# A minibinder against a recombinase catalytic domain

The most distinctive residue at this site is a tryptophan in a loop, just after a pair of lysines. It offers a broad aromatic surface beside positive charge, while nearby helices and strands add a phenylalanine and many polar groups. The target is a resolvase/invertase-type recombinase catalytic domain-containing protein from Pseudomonadota, and the binder is a helical 91-residue miniprotein. Every structure and outcome here is a computed prediction of the interface, with nothing measured.

Target sequence: MSREAARASDCILFARKEMLRKAMARARDKDLPFNLTIDDIGAPLVCPVLGIELVWSNKKWGQNSPSLDRLVPALGYVRGNVLVMSFRANALKNNATPHELRLIADFCAASAVNVDDTKGGF

Starting design: GMTNEELIEEIIAIIEEILAARDPDPALVRRIQQLYHQIEDNDDVDDAMTDFMQIYNNEHGPDGRRAQLRALREFLRALREYLAEVRRAGA

Predicted structure:
Amino acid sequence: MSREAARASDCILFARKEMLRKAMARARDKDLPFNLTIDDIGAPLVCPVLGIELVWSNKKWGQNSPSLDRLVPALGYVRGNVLVMSFRANALKNNATPHELRLIADFCAASAVNVDDTKGGF
Amino acid sequence: GMTNEELIEEIIAIIEEILAARDPDPALVRRIQQLYHQIEDNDDVDDAMTDFMQIYNNEHGPDGRRAQLRALREFLRALREYLAEVRRAGA
Repeated sequence: MSREAARASDCILFARKEMLRKAMARARDKDLPFNLTIDDIGAPLVCPVLGIELVWSNKKWGQNSPSLDRLVPALGYVRGNVLVMSFRANALKNNATPHELRLIADFCAASAVNVDDTKGGF
Repeated sequence: GMTNEELIEEIIAIIEEILAARDPDPALVRRIQQLYHQIEDNDDVDDAMTDFMQIYNNEHGPDGRRAQLRALREFLRALREYLAEVRRAGA
């Protein structure tokens, strides 16, 4: 293993450990369940939600930084309820329900078609 | 453009504006992000920015606002410590 590959592996492991520590602190602050171990914190190379590349570094924060998200926020930081995704995906998901996200997506898609129809319909 | 020291000072000024305001302009956080990407790396500042953005994006309502302000004050503390370090290195 080259020195650069070893440092890259250490960076990801460090980031996963920090995610775990911060999740524990957040769970305590919110009085939410917590049973995660390091094995529950994945290391995907691409955002599983948006397909954008994840930058696993301990440097500058960005929209493509990895973020640990709760799939169902009320269930807490428990095995099966967490996923590593981009900050972009996490911000777009926010506290919205799946139904709300579907309605917004449908509205945006319909608006794009209506713009074309408006131009062509005259 | 702006030096690293000047960028840090501007971010601090914007955070102080947010903390003093009853209903701060959301554009101020966008401005922080723009300036933040121009400063040099610092582990404590980058960690505090990550924590702030996590809370800012996900915490809402009165309890969320309180958590956001707490995270913003931690980011401010990290920036002030970094500014002091930058000033000492330039002396």

At the start, the binder's helices 2 and 3 surround target W61, and acidic residues around the loop between them meet target K59 and K60. Helix 3 continues past target K22 and F87 toward N90. Mutations always refer to the binder, and each round is built on the running best and compared with it.

## The tryptophan loop and the face of helix 3

Round 1 combines Y36H, E40I and D47E, and predicted affinity is far lower. The variant cannot be placed reliably on the target, so only the old contacts can guide us. Binder Y36 lies against target K60 and W61 and hydrogen-bonds to the W61 backbone, which a shorter histidine may not manage. Binder E40 also bonds to K60 through its backbone, and D47 pairs with target K22, so the cause is open.

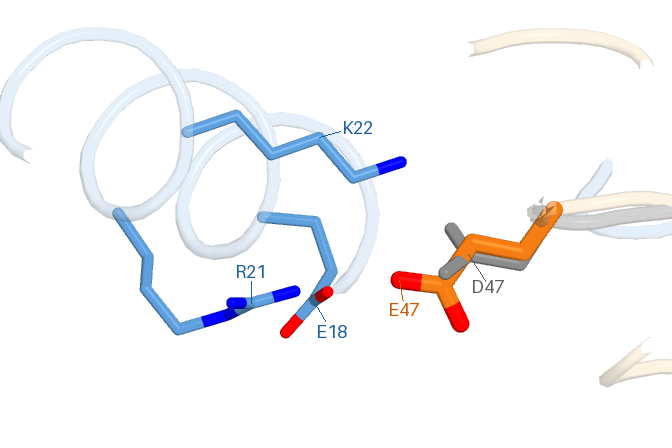
D47E laid onto the earlier pose near target E18, R21 and K22, with the old side chain gray, the new one orange and target residues blue. Throughout, dashed lines are the polar contacts of just the one model drawn; the description keeps to bonds found in a majority of the models.

Round 2, with T50F, Q54M and E59W, gives a much poorer predicted binder, again with no dependable placement. Binder T50 sits against target W61 and F87, where a phenyl ring may be too bulky. Methionine cannot reproduce the hydrogen bond from binder Q54 to target S67, and tryptophan lacks the charge that pairs binder E59 with target K30.

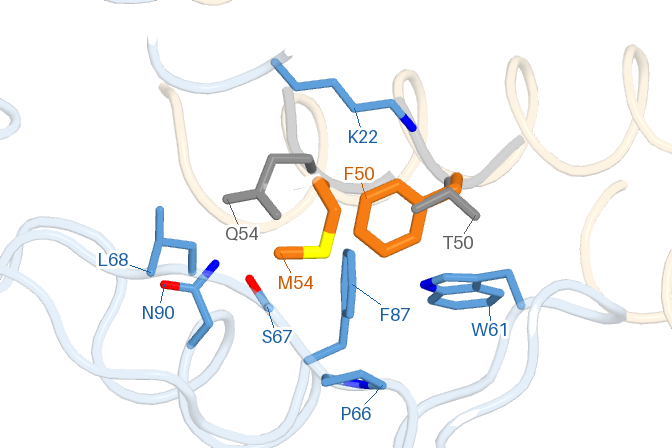
Q54M and T50F laid onto the earlier pose, with target W61, S67, L68 and F87.

With Q33I and D47T in round 3, predicted affinity is lower. Isoleucine touches target W61 as the glutamine does, but threonine makes no lasting contact. It escapes the aspartate's proximity to target E18, a like charge, at the price of the salt bridge to K22. That trade is the likelier cause, though it is not tested alone.

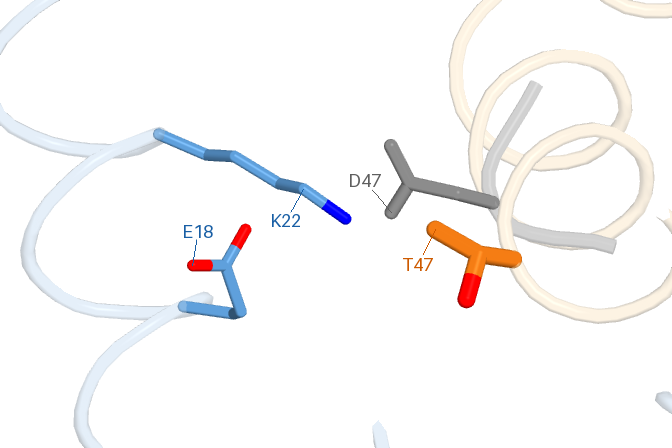
D47T beside target E18 and K22.

Y36E and N57T make a far poorer predicted binder in round 4, despite some new contacts. The glutamate pairs with target K60, the threonine touches F87 as well as A91, and binder D51 gains a salt bridge to target R26. But target W61 loses the tyrosine and binder H37 and M49, while binder T50 leaves F87. I infer that added charge pairs do not compensate for uncovering the tryptophan.

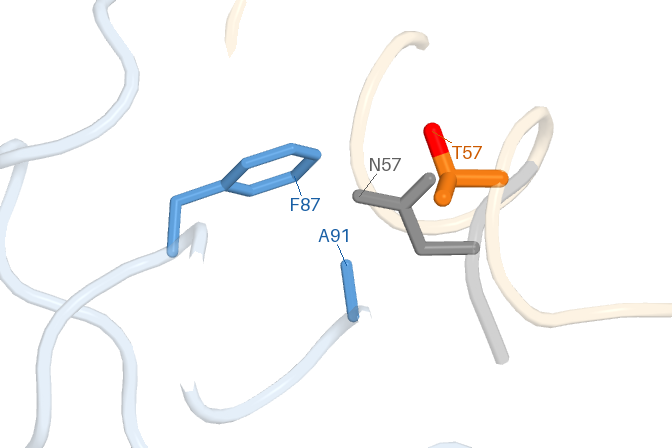
N57T beside target F87 and A91.

Round 5 brings D41Y, T50W and H60M, and predicted affinity falls sharply, leaving the binding mode unresolved. The mutations remove the acid that pairs with target K60 and the histidine that hydrogen-bonds to target N94. They also put another large ring at binder position 50, where crowding is again plausible.

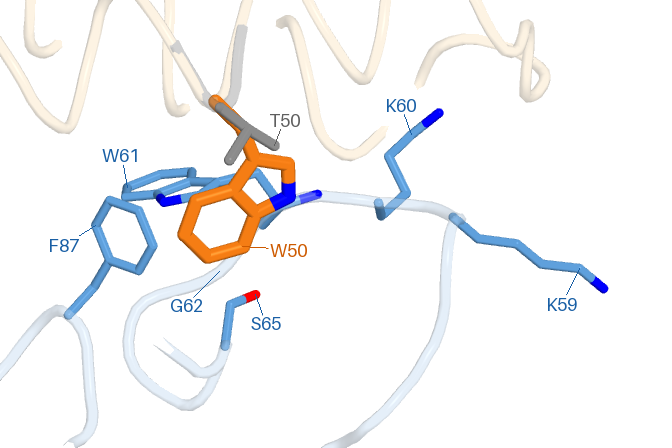
T50W laid onto the earlier pose, with target K60, W61, G62 and F87.

In round 6, H37Q and D41E yield a better predicted binder. Where the histidine rests against target W61, the flexible glutamine hydrogen-bonds to its backbone. Binder E41 lies along target K60 without the aspartate's salt bridge. Nearby, binder D46 swaps its own K60 salt bridge for close contact, Y36 gains a backbone bond to K60 as E40 loses one, and D43 pairs with target K59. Recognizing the loop's backbone may be the advantage, although the mutations share the credit. Both are carried forward.

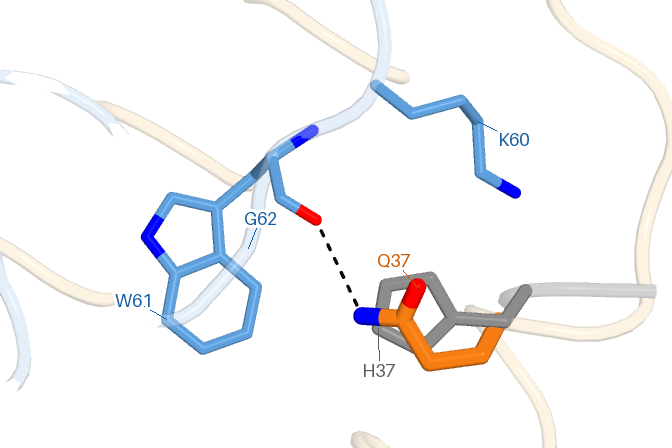
H37Q beside target K60, W61 and G62.

## The lysine pair and the helix 4 flank

Round 7 tries D46N, A67D and G90N, and predicted affinity is essentially unchanged. Binder N46 keeps contact with target K59 but leaves K60. On helix 4, the new D67 pairs with target K30 but also approaches the like charge of target D29, which binder R70 now bridges. Binder position 90 stays clear of the target. Gains and losses may cancel, and nothing is kept.

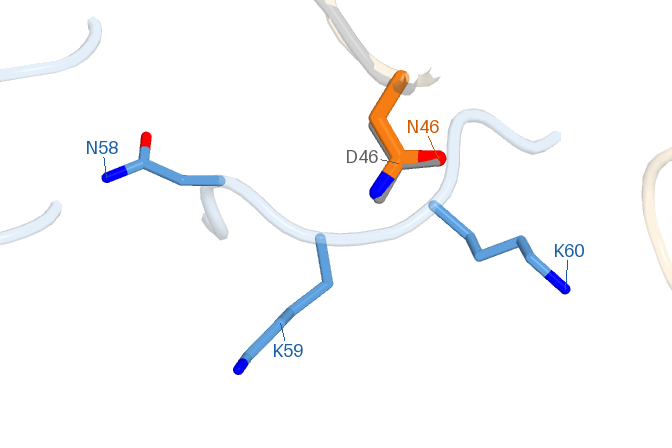
D46N beside target N58, K59 and K60.

E41A and D43T lower predicted affinity greatly in round 8, and no trustworthy complex emerges. Alanine shortens the side chain lying along target K60, and threonine cannot form the salt bridge to K59. Removing both acids probably makes this part of the binder a worse match for the lysines.

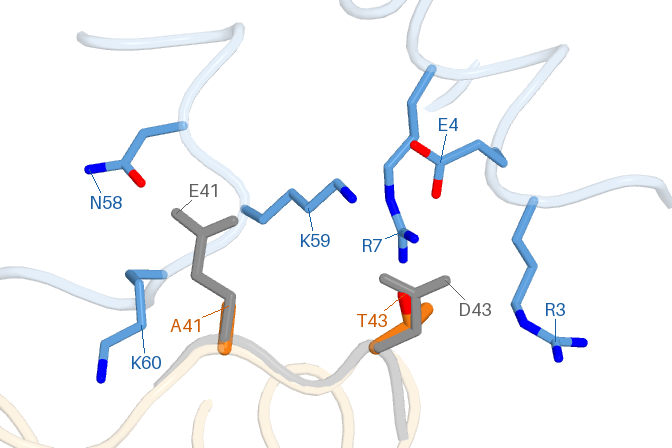
E41A and D43T laid onto the earlier pose, with target R7, N58, K59 and K60.

The round 9 variant, D43N, D46R and Q54L, is a much poorer predicted binder whose position is uncertain. It neutralizes the binder's partner for target K59 and sets an arginine beside K59 and K60, where repulsion is likely. Leucine also gives up the hydrogen bond to target S67.

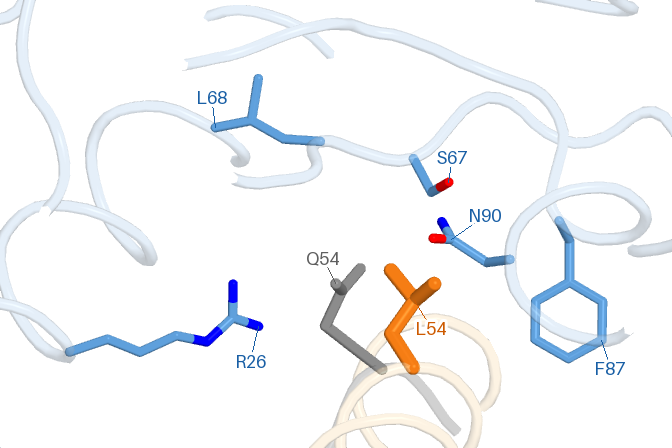
Q54L with target R26, S67, L68, F87 and N90.

For M53L, Q54I and H60A in round 10, predicted affinity is far lower, without a reliable structure. Branched side chains replace flexible ones against target W61 and F87, and the polar groups that reach target S67 and N94 disappear. Extra hydrophobicity seems a weak substitute here, though any of the mutations could be responsible.

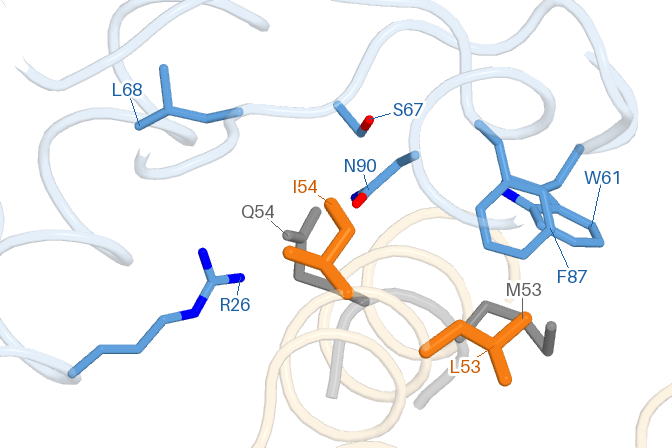
Q54I and M53L with target W61, S67, L68 and F87.

Round 11 combines E40D, D46N and A67D, and predicted affinity is higher. Binder N46 now hydrogen-bonds to the backbone of target N58 and W61 while touching K60. Unlike aspartate, its amide can donate as well as accept, which suits a loop backbone. Binder D67 pairs with target K30, this time without approaching D29. The binder loses the bond from Y36 to the target's W61 backbone, the contact of E41 with K60 and the salt bridge from D43 to K59.

Round 7 shares D46N and A67D, so the difference lies in adding E40D or omitting G90N. Neither position touches the target steadily, so any effect is presumably indirect. All three mutations join the running best.

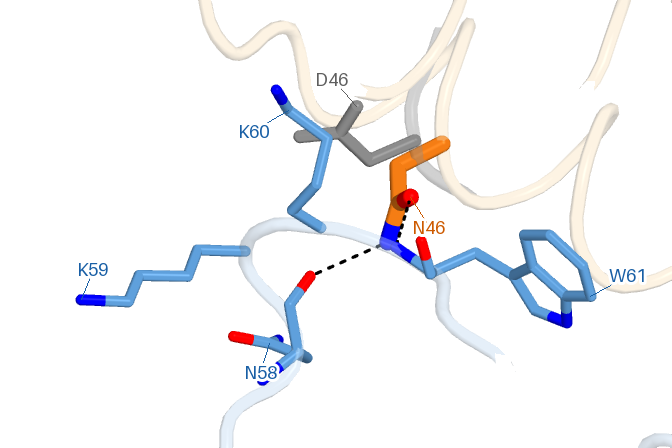
D46N beside target N58, K59, K60 and W61.

## The central strand and the aromatic patch

I39L, D51P and Q54N produce a far poorer predicted binder in round 12, with no settled placement. Proline removes the salt bridge to target K22 and probably distorts helix 3. Asparagine keeps an amide but may be too short to reach target S67 and the L68 backbone, both now bonded to binder Q54. Binder I39 bonds to target K60 through its backbone, which leucine could in principle preserve.

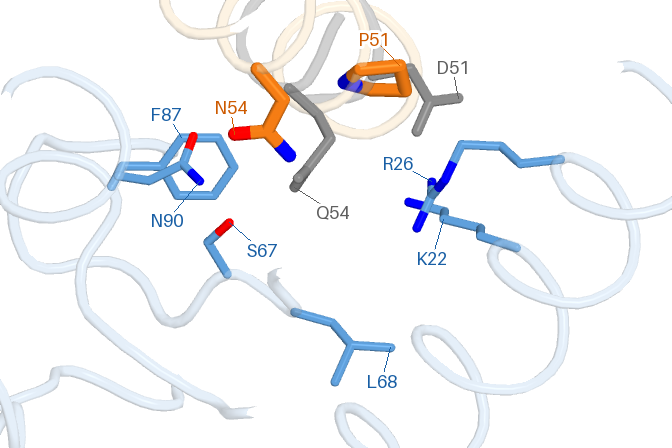
Q54N and D51P laid onto the earlier pose, with target K22, S67, L68 and F87.

In round 13, Y36F and M53H send predicted affinity far lower, and the docking becomes unreliable. Phenylalanine retains the ring that lies against target K60 and W61, dropping only the hydroxyl. Histidine puts a rigid polar ring where methionine adapts to target W61 and F87, and may fit badly.

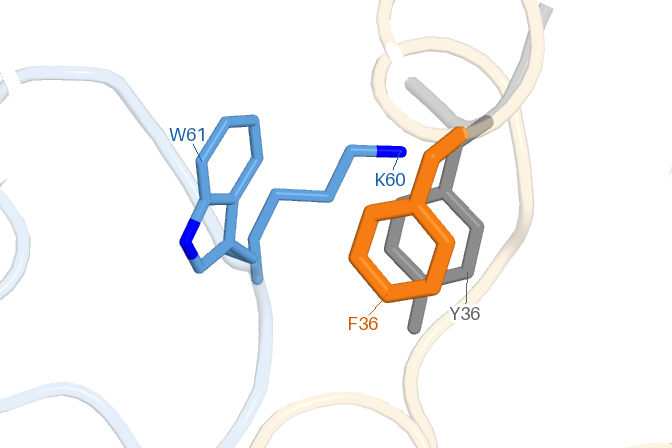
Y36F beside target K60 and W61.

Round 14 pairs Y36F with D67V, and this too is a much poorer predicted binder with no clear placement. Valine cannot keep the salt bridge to target K30. The shared Y36F makes the hydroxyl a suspect, but the tyrosine's listed hydrogen bond in the running best uses its backbone, so the contacts do not explain such a sensitivity.

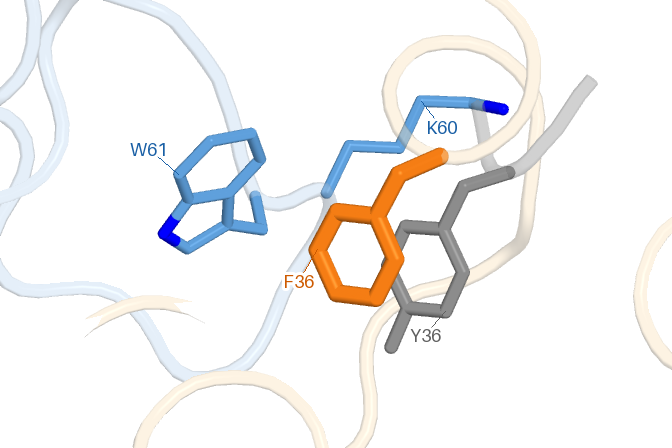
Y36F with target K60 and W61.

With I39D and N58S in round 15, predicted affinity drops steeply and the complex is poorly defined. Serine may fall short of target N90, which binder N58 hydrogen-bonds. Replacing a hydrophobic residue with aspartate could also reshape the binder loop whose backbone meets target K60.

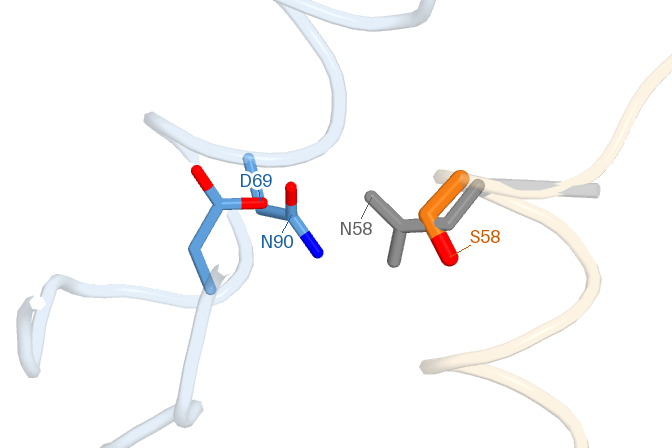
N58S beside target D69 and N90.

N46Y and N57Y, in round 16, give a far poorer predicted binder that cannot be positioned with confidence. Both exchange a compact amide for a large ring. Binder position 46 probably loses its bonds to the target loop's backbone, and position 57, already against target A91, may lack room.

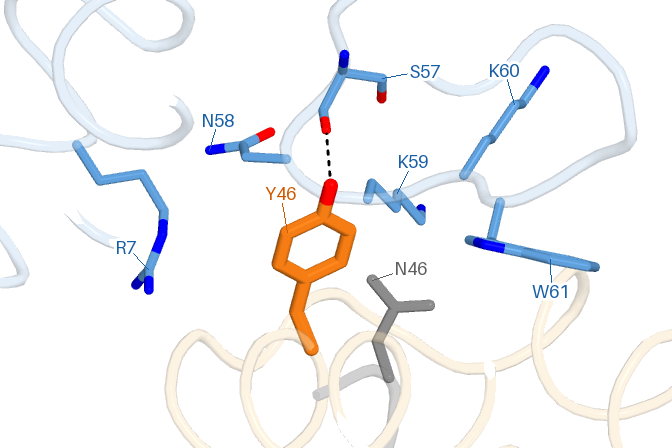
N46Y with target N58, K59, K60 and W61.

Round 17 introduces Y36N, D47K and D67Q; predicted affinity is much lower, and the arrangement is again in doubt. Asparagine removes the ring beside target W61, lysine confronts target K22 with a like charge, and glutamine neutralizes the partner of target K30. Each is a plausible cost.

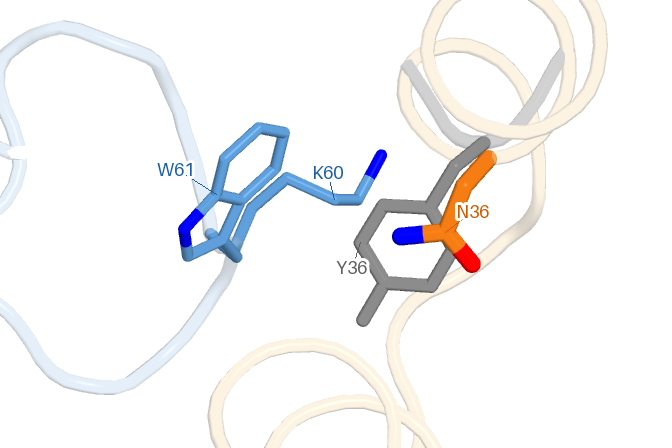
Y36N laid onto the earlier pose, with target K60 and W61.

Round 18 makes M53Q and D63E, and the result is a better predicted binder. Glutamine, similar to methionine in length and flexibility, keeps the contacts with target W61 and F87. Binder D63 has no steady partner, whereas the longer glutamate reaches target K30 and joins binder D67 there. Binder E41 loses a contact with target K59. The new salt bridge is the most visible explanation, though neither mutation is isolated, and both are kept.

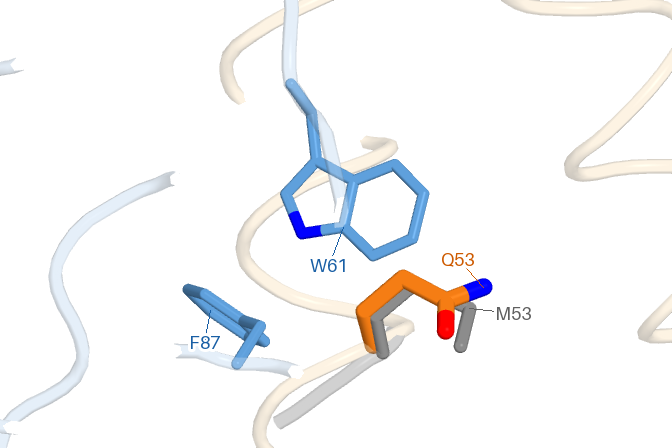
M53Q beside target W61 and F87.

## The interface as a whole

The round 18 design is the overall best, carrying H37Q, E40D, D41E, D46N, M53Q, D63E and A67D. It is a far better predicted binder than the start, and its interface is modelled with confidence.

Final design: GMTNEELIEEIIAIIEEILAARDPDPALVRRIQQLYQQIDENDDVNDAMTDFQQIYNNEHGPEGRRDQLRALREFLRALREYLAEVRRAGA

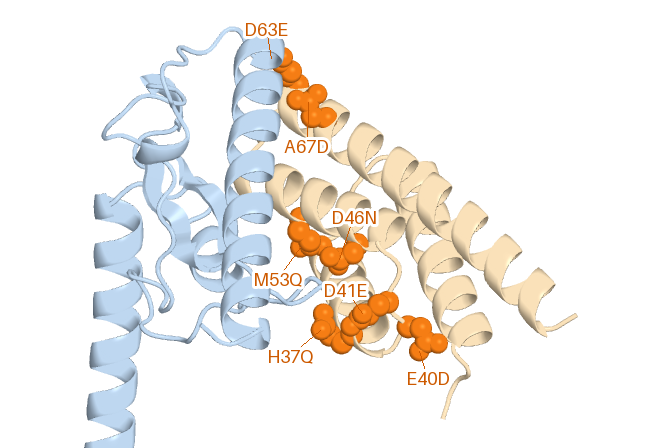
The whole final complex, with the target pale blue, the binder pale orange and side chains that differ from the start as orange spheres.

The predictions favor enclosing target W61 with binder Q33, Y36, M49, T50 and Q53, the last two also touching target F87. That means a tyrosine at 36, a small side chain at 50 and a flexible, unbranched one at 53. Around them, amides at binder 37 and 46 bond to the target loop's backbone, and the backbone of binder Y36, Q37 and I39 holds target K60.

Farther along, the favored side chains are polar. Binder Q54 reaches target S67 and L68, binder N57 and N58 meet target N90, and binder H60 meets target N94. Acids suit the basic rim, with binder D47 and D51 at target K22, E59 at target R70, and E63 and D67 at target K30.

Since every round changes several residues, the cautions are inferences. The predictions argue against large rings at binder 46, 50 and 57, hydrophobic or shorter replacements for Q54, and proline within helix 3. They also disfavor stripping acids from the binder near the target's lysines, or placing positive charge opposite them.